Biochemist: The target is a DUF4160 domain-containing protein from Coriobacteriia, possibly just one domain of it, and the binder is a nanobody.

Target sequence: MPQVFAFGRYLLYFLTGEDAEPIHIHVTVKRPEKNATKFWLLSDGGCRLAHNASDIPPKDLDKLAKAITLNHQRICNAWSETFGPENLHFID

Starting nanobody: DVQLVESGGGVVQPGGSLRLSCVASGYTGSFGSMGWYRQAPGKEREKVAHILIDGRAYYADSAKGRFTISRDESKNTVYLQMNSLRPEDTAAYYCRARALMGADEYWGQGTLVTVSS

This is the structural model for those sequences.
Amino acid sequence: MPQVFAFGRYLLYFLTGEDAEPIHIHVTVKRPEKNATKFWLLSDGGCRLAHNASDIPPKDLDKLAKAITLNHQRICNAWSETFGPENLHFID
Amino acid sequence: DVQLVESGGGVVQPGGSLRLSCVASGYTGSFGSMGWYRQAPGKEREKVAHILIDGRAYYADSAKGRFTISRDESKNTVYLQMNSLRPEDTAAYYCRARALMGADEYWGQGTLVTVSS
């Protein structure tokens, strides 16, 4: 499971086998797991919360959304390196 | 109920300036994106600029160097400073806001900008 970066106590990562999905990033407070909080990356340079399965507090969701937005290009580059550039597409 | 209300449109001479404002009401929290679109008669609506929650702004090629988007997070307000206006900037300008969480988006009813000698 490629780790993309850490933000405080949060780990942001990709799951192997999700290469056909629109670009997204998982967030967890512990080790990577299959059903963790998920953010879609958007074509406008932002992000959108898909679900909050890790039950992250609302204040931290805002901070994570800002961090993901700030790192949007870095995350896109990491996705392309992990899954191939032909698998980089946005849900929107 | 979420409402977006634009203001600041009007008639201006070529080379002039206008500042558009859009105030959102009835929304709790921050928008993930706020922005401006325009539609001239007989043309498709097009993005002019948008600004993200972190303050990073993006512009259409037609707006770069002439227009500046900014947002006031404390008031859920977005602005578009339009300088060096040209007749081809004549259009209805619409404010758009996208929710940070979920897929909801909201639109204003528009403000008319006419650039004419």

Where is the site?

Structural biologist: It spans the target's strand residues between Phe39 and Leu49, the loop residue Asp44, and helical residues between Pro58 and His72. Numbering is sequential along each chain, with no antibody scheme. All the structures and binding changes here come from computation, not measurement.

Biochemist: Each step is compared with the incumbent, the best design so far. What does tyrosine in place of Met101, in CDR3, do?

Structural biologist: Predicted affinity rises sharply, and this becomes the incumbent. The starting nanobody has no reliable docking position. Tyr101 nestles against the target's Phe39, Leu49, Leu61, Asp62 and Ala65, with a backbone-to-backbone hydrogen bond to Leu49. Its broad ring probably anchors the loop in this largely hydrophobic patch.

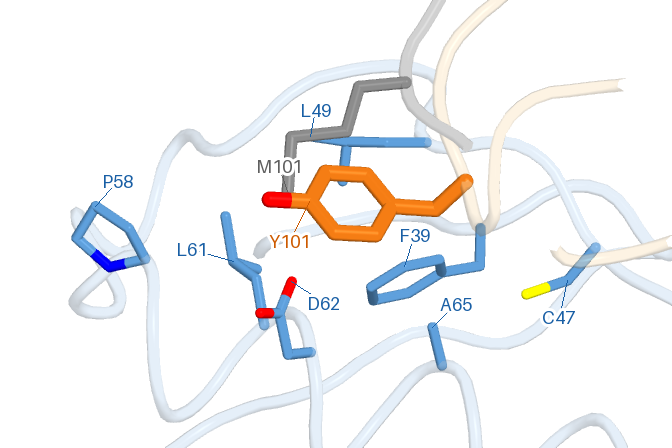
Tyrosine (orange) in place of Met101 (gray), with target residues in blue, including Phe39, Leu49 and Leu61. In every panel, a dashed line is a polar contact in that particular model; a bond that most other predictions lack is treated as absent in the text.

Biochemist: And valine in place of Leu100, next door?

Structural biologist: Predicted binding is much weaker. Leu100 rests on the target's helix at Asp62, Ala65 and Lys66, whereas the valine design finds no dependable pose. Valine is shorter and branches nearer the backbone, so it may fit that surface poorly.

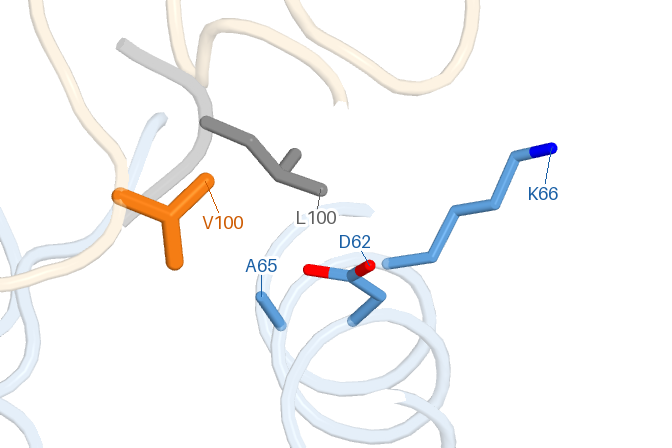
Valine in place of Leu100, with the target's Asp62, Ala65 and Lys66.

Biochemist: What about isoleucine in place of Leu52, in CDR2?

Structural biologist: The modelled interface deteriorates badly. Leu52 lies against the target's Asp44, Gly45 and Thr69, but with isoleucine the docking becomes uncertain. The two are isomers, so shape seems to matter beyond hydrophobicity.

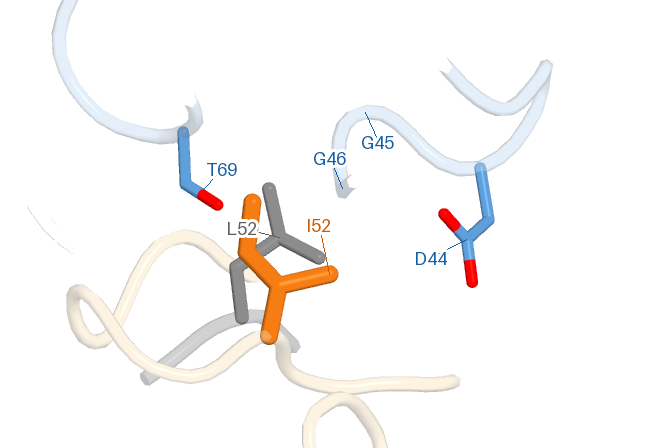
Isoleucine in place of Leu52, with the target's Asp44, Gly45 and Thr69.

Biochemist: How does phenylalanine fare in place of Tyr101?

Structural biologist: Predicted affinity falls steeply. The fit between the target's strand and helix gives way to no reliable pose. Only the hydroxyl is missing, yet it makes no steady hydrogen bond in the incumbent, so the contacts don't explain its apparent importance.

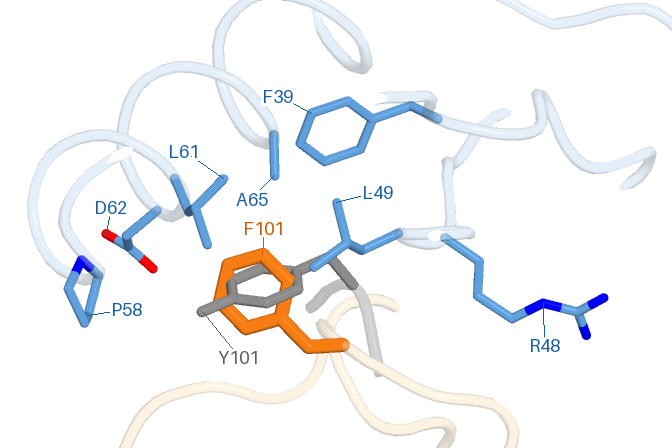
Phenylalanine in place of Tyr101, with the target's Phe39, Leu49 and Asp62.

Biochemist: Threonine in place of Gly102, in CDR3?

Structural biologist: That is predicted to boost binding, and it joins Tyr101 in the incumbent. Either residue only grazes the target's Arg48, and the binder's Leu52 loses its packing on the target's Thr69, so contacts don't account for the gain. Threonine might restrain a loop that glycine leaves flexible.

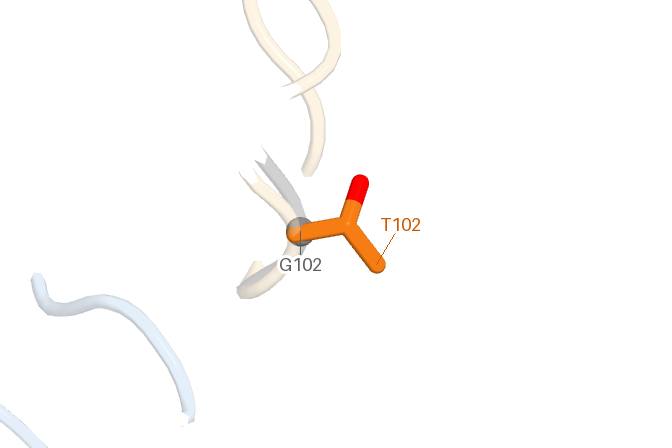
Threonine in place of Gly102, with no target residue near enough to show.

Biochemist: What happens with serine in place of Gly32, in CDR1?

Structural biologist: It is predicted to be very damaging. Neither residue keeps contact with the target. The binder's Arg96 gains a salt bridge to the target's Asp44, but Leu52 comes off that aspartate and Tyr101 off the target's Ala65. Perhaps glycine permits a backbone shape that positions the neighbouring loops.

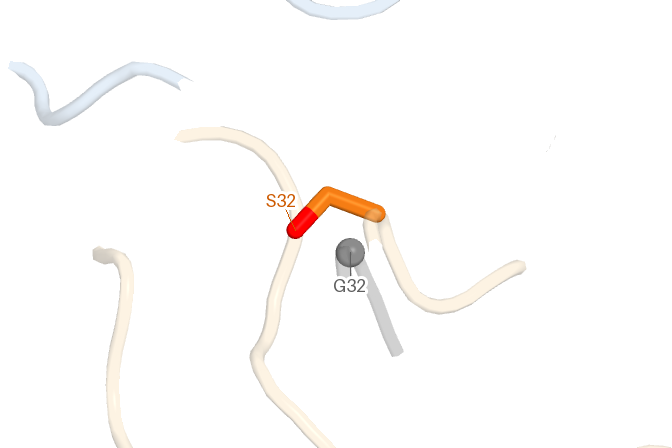
Serine in place of Gly32, with no target residue near enough to show.

Biochemist: And aspartate in place of Glu105, in CDR3?

Structural biologist: Predicted binding is far weaker, though the charge is unchanged and neither residue steadily meets the target. The binder's Leu52 and Tyr101 lose their packing on the target's Asp44 and Phe39, respectively. That suggests an indirect effect, possibly through loop shape.

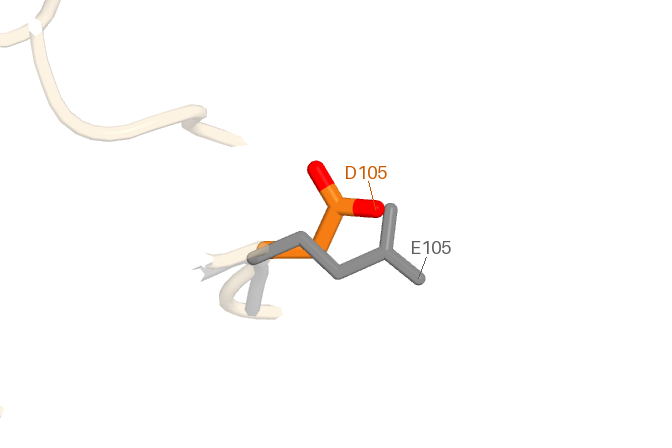
Aspartate in place of Glu105, with no target residue near enough to show.

Biochemist: What does glycine do in place of Tyr101?

Structural biologist: Predicted affinity falls heavily. The ring that covers the target's Phe39, Leu49 and Leu61 is gone, and no convincing pose remains. Glycine could in principle make the same backbone hydrogen bond, but that seems insufficient to seat the loop.

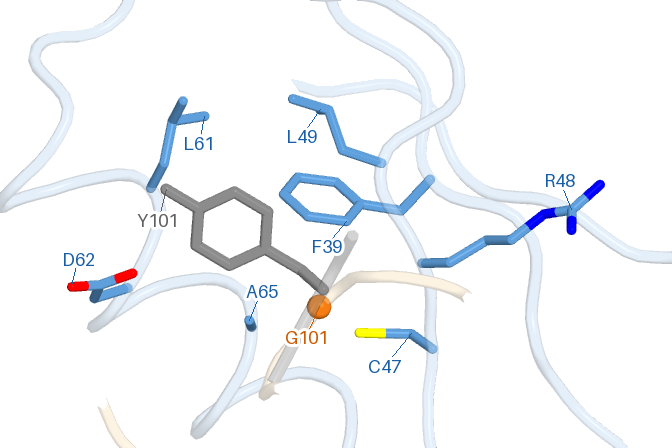
Glycine in place of Tyr101, with the target's Phe39, Leu49 and Leu61.

Biochemist: Leucine in place of Ala103, also in CDR3?

Structural biologist: This is predicted to diminish binding greatly. Ala103 just brushes the target's Arg48, while the leucine design has no settled placement. The extra bulk may crowd that arginine or disturb the loop.

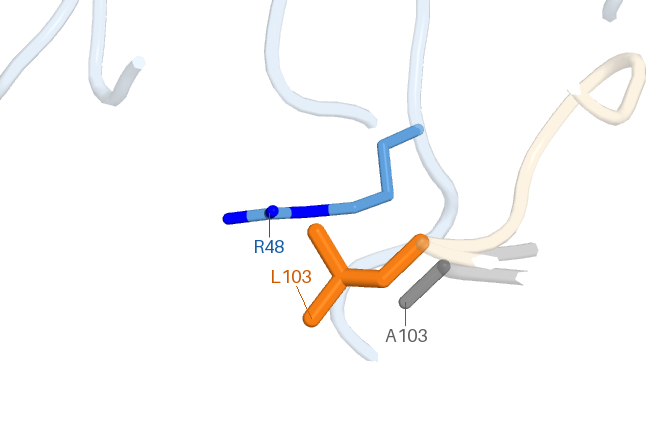
Leucine in place of Ala103, with the target's Arg48.

Biochemist: How about asparagine in place of Arg98, in the same loop?

Structural biologist: The modelled interface deteriorates markedly. Arg98 leans on the target's Leu42 and forms a salt bridge with its Asp44. Short, neutral asparagine does neither, so reach and charge probably both contribute. A new hydrogen bond from the binder's Tyr101 to the target's Asp62 doesn't compensate.

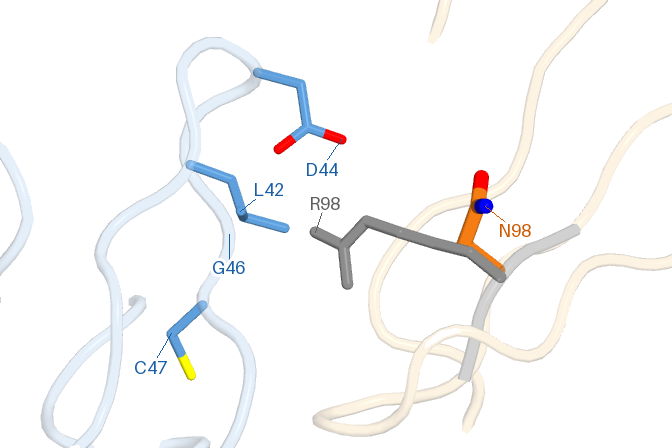
Asparagine in place of Arg98, with the target's Leu42 and Asp44.

Biochemist: And proline in place of Ile53, in CDR2?

Structural biologist: It is predicted to be tolerated, with no real gain, so the incumbent stays. Ile53 skims the target's Lys66 and Thr69, and proline skims only Thr69. The binder's Leu52 also slips off the target's Asp44, so that loss need not be costly in itself.

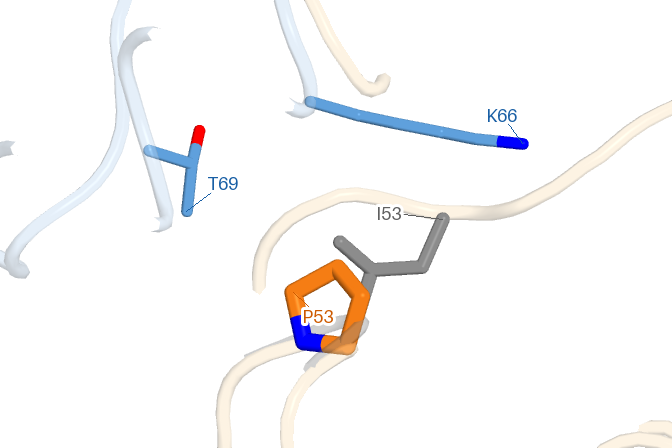
Proline in place of Ile53, with the target's Lys66 and Thr69.

Biochemist: What of methionine in place of Arg56, also in CDR2?

Structural biologist: Predicted affinity hardly moves, and the mutation isn't kept. Arg56 hydrogen-bonds to the backbone of the target's Thr69, while methionine makes no lasting contact. The binder's Leu52 regains its packing on that threonine, which may offset the loss.

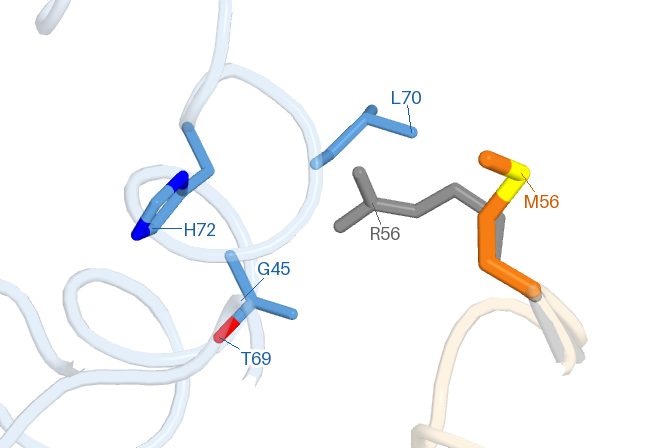
Methionine in place of Arg56, with the target's Thr69, Leu70 and His72.

Biochemist: Alanine in place of Leu52?

Structural biologist: Predicted binding is much weaker. Leucine covers the target's Asp44 and Gly45, whereas alanine only grazes its Thr69. The binder's Arg56 loses its hydrogen bond to Thr69, though Tyr101 gains one to the target's Asp62. Taken with isoleucine, this suggests the spot needs both leucine's size and its shape.

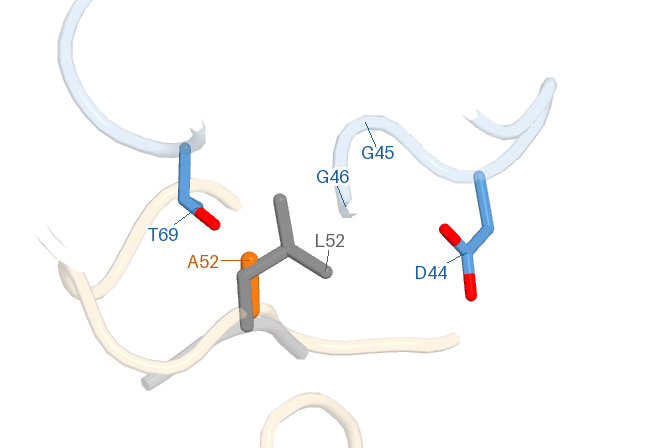
Alanine in place of Leu52, with the target's Asp44, Gly45 and Thr69.

Biochemist: What does glutamine do in place of Tyr101?

Structural biologist: It is predicted to be severely damaging. Tyrosine's contacts around the target's Phe39 and Leu61 are replaced by uncertain docking. A flexible amide presumably can't stand in for the ring, and since phenylalanine also falls short, neither polarity nor aromaticity alone seems enough.

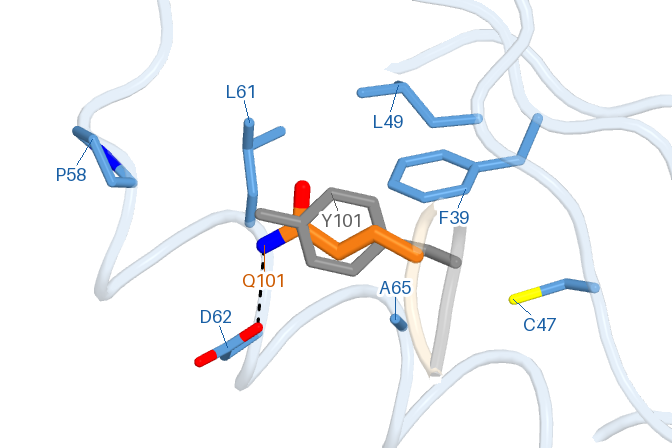
Glutamine in place of Tyr101, with the target's Phe39, Leu49 and Leu61.

Biochemist: And proline in place of Tyr101?

Structural biologist: Predicted affinity falls a long way, although a pose survives. Proline keeps the backbone hydrogen bond to the target's Leu49 and packs on Leu49 and Leu61, but misses Phe39, Asp62 and Ala65, probably being too small. The binder's Leu52, Arg98 and Leu100 each lose some packing, and Arg98 now sits near the like charge of the target's Arg48.

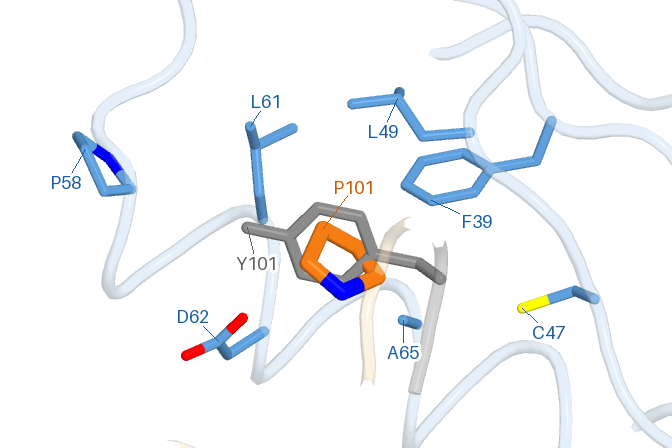
Proline in place of Tyr101, with the target's Phe39, Leu49 and Leu61.

Biochemist: How does isoleucine fare in place of Leu100?

Structural biologist: The modelled interface deteriorates substantially. Isoleucine holds the target's Ala65 and Lys66 but loses Asp62, which the binder's Ser30 now hydrogen-bonds to. Tyr101 comes away from the target's Phe39 and Ala65. Like valine, isoleucine branches beside the backbone, which may unseat the neighbouring tyrosine.

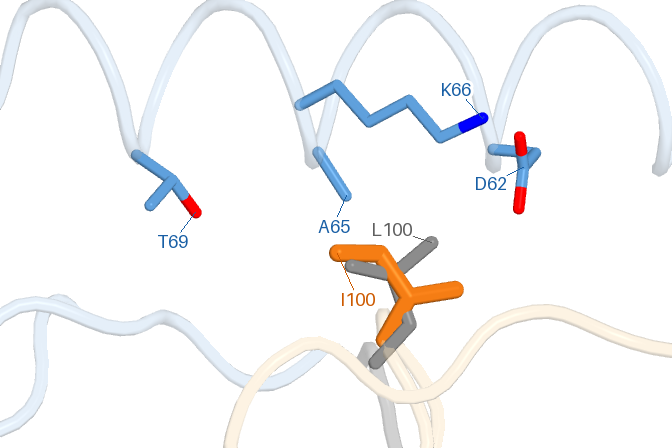
Isoleucine in place of Leu100, with the target's Asp62, Ala65 and Lys66.

Biochemist: Aspartate in place of Tyr58, in CDR2?

Structural biologist: Predicted binding is about the same, so the incumbent stands. Tyr58 only brushes the target's Asp44, and aspartate has no steady contact, so there seems little to lose.

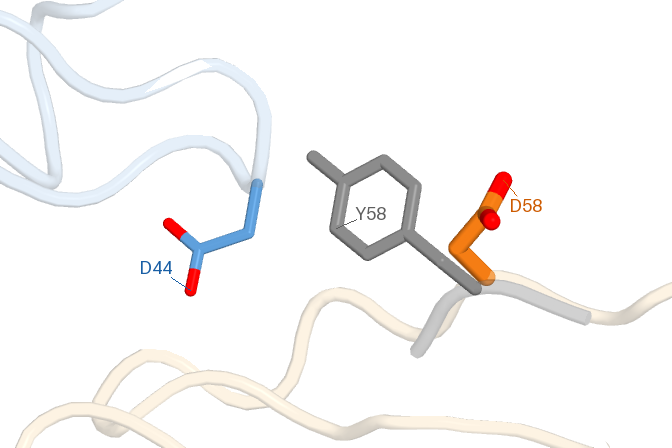
Aspartate in place of Tyr58, with the target's Asp44.

Biochemist: Which design is best overall?

Structural biologist: The one with tyrosine in place of Met101 and threonine in place of Gly102. Its predicted binding is far stronger than the start's, though confidence in the interface is only moderate.

Final nanobody: DVQLVESGGGVVQPGGSLRLSCVASGYTGSFGSMGWYRQAPGKEREKVAHILIDGRAYYADSAKGRFTISRDESKNTVYLQMNSLRPEDTAAYYCRARALYTADEYWGQGTLVTVSS

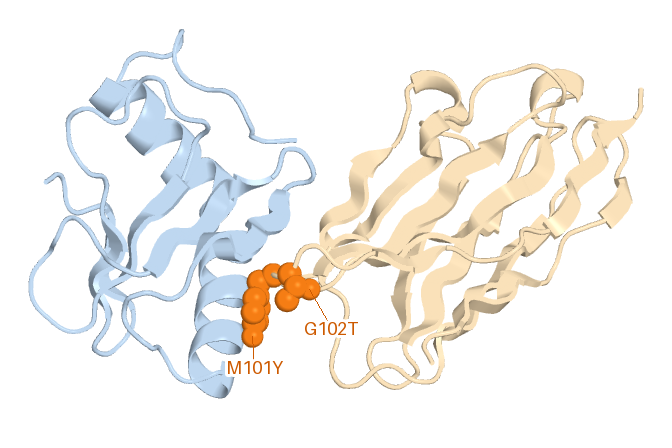
The final complex, with the target pale blue, the binder pale orange, and the changed side chains, Tyr101 and Thr102, as orange spheres.

Biochemist: So what does this target want from a binder?

Structural biologist: The predictions favor Tyr101 as the anchor, its ring among the target's Phe39, Leu49 and Leu61 and its backbone paired with Leu49. They favor leucine at binder position 100, against the target's helix, and at 52, over its Asp44 and Gly45. They also favor a long, positive side chain at 98, reaching the target's Leu42 and Asp44. The binder's His50 packs on that aspartate and hydrogen-bonds to its backbone, but no mutation tests it.

At the binder's periphery, threonine is preferred to glycine at 102, while 53, 56 and 58 each tolerate a substitution. The predictions argue against replacing Tyr101, even with phenylalanine, and against shortening either leucine or moving its branch toward the backbone. They also disfavor enlarging the binder's Gly32 or Ala103 and shortening its Glu105, even though these make little or no contact with the target.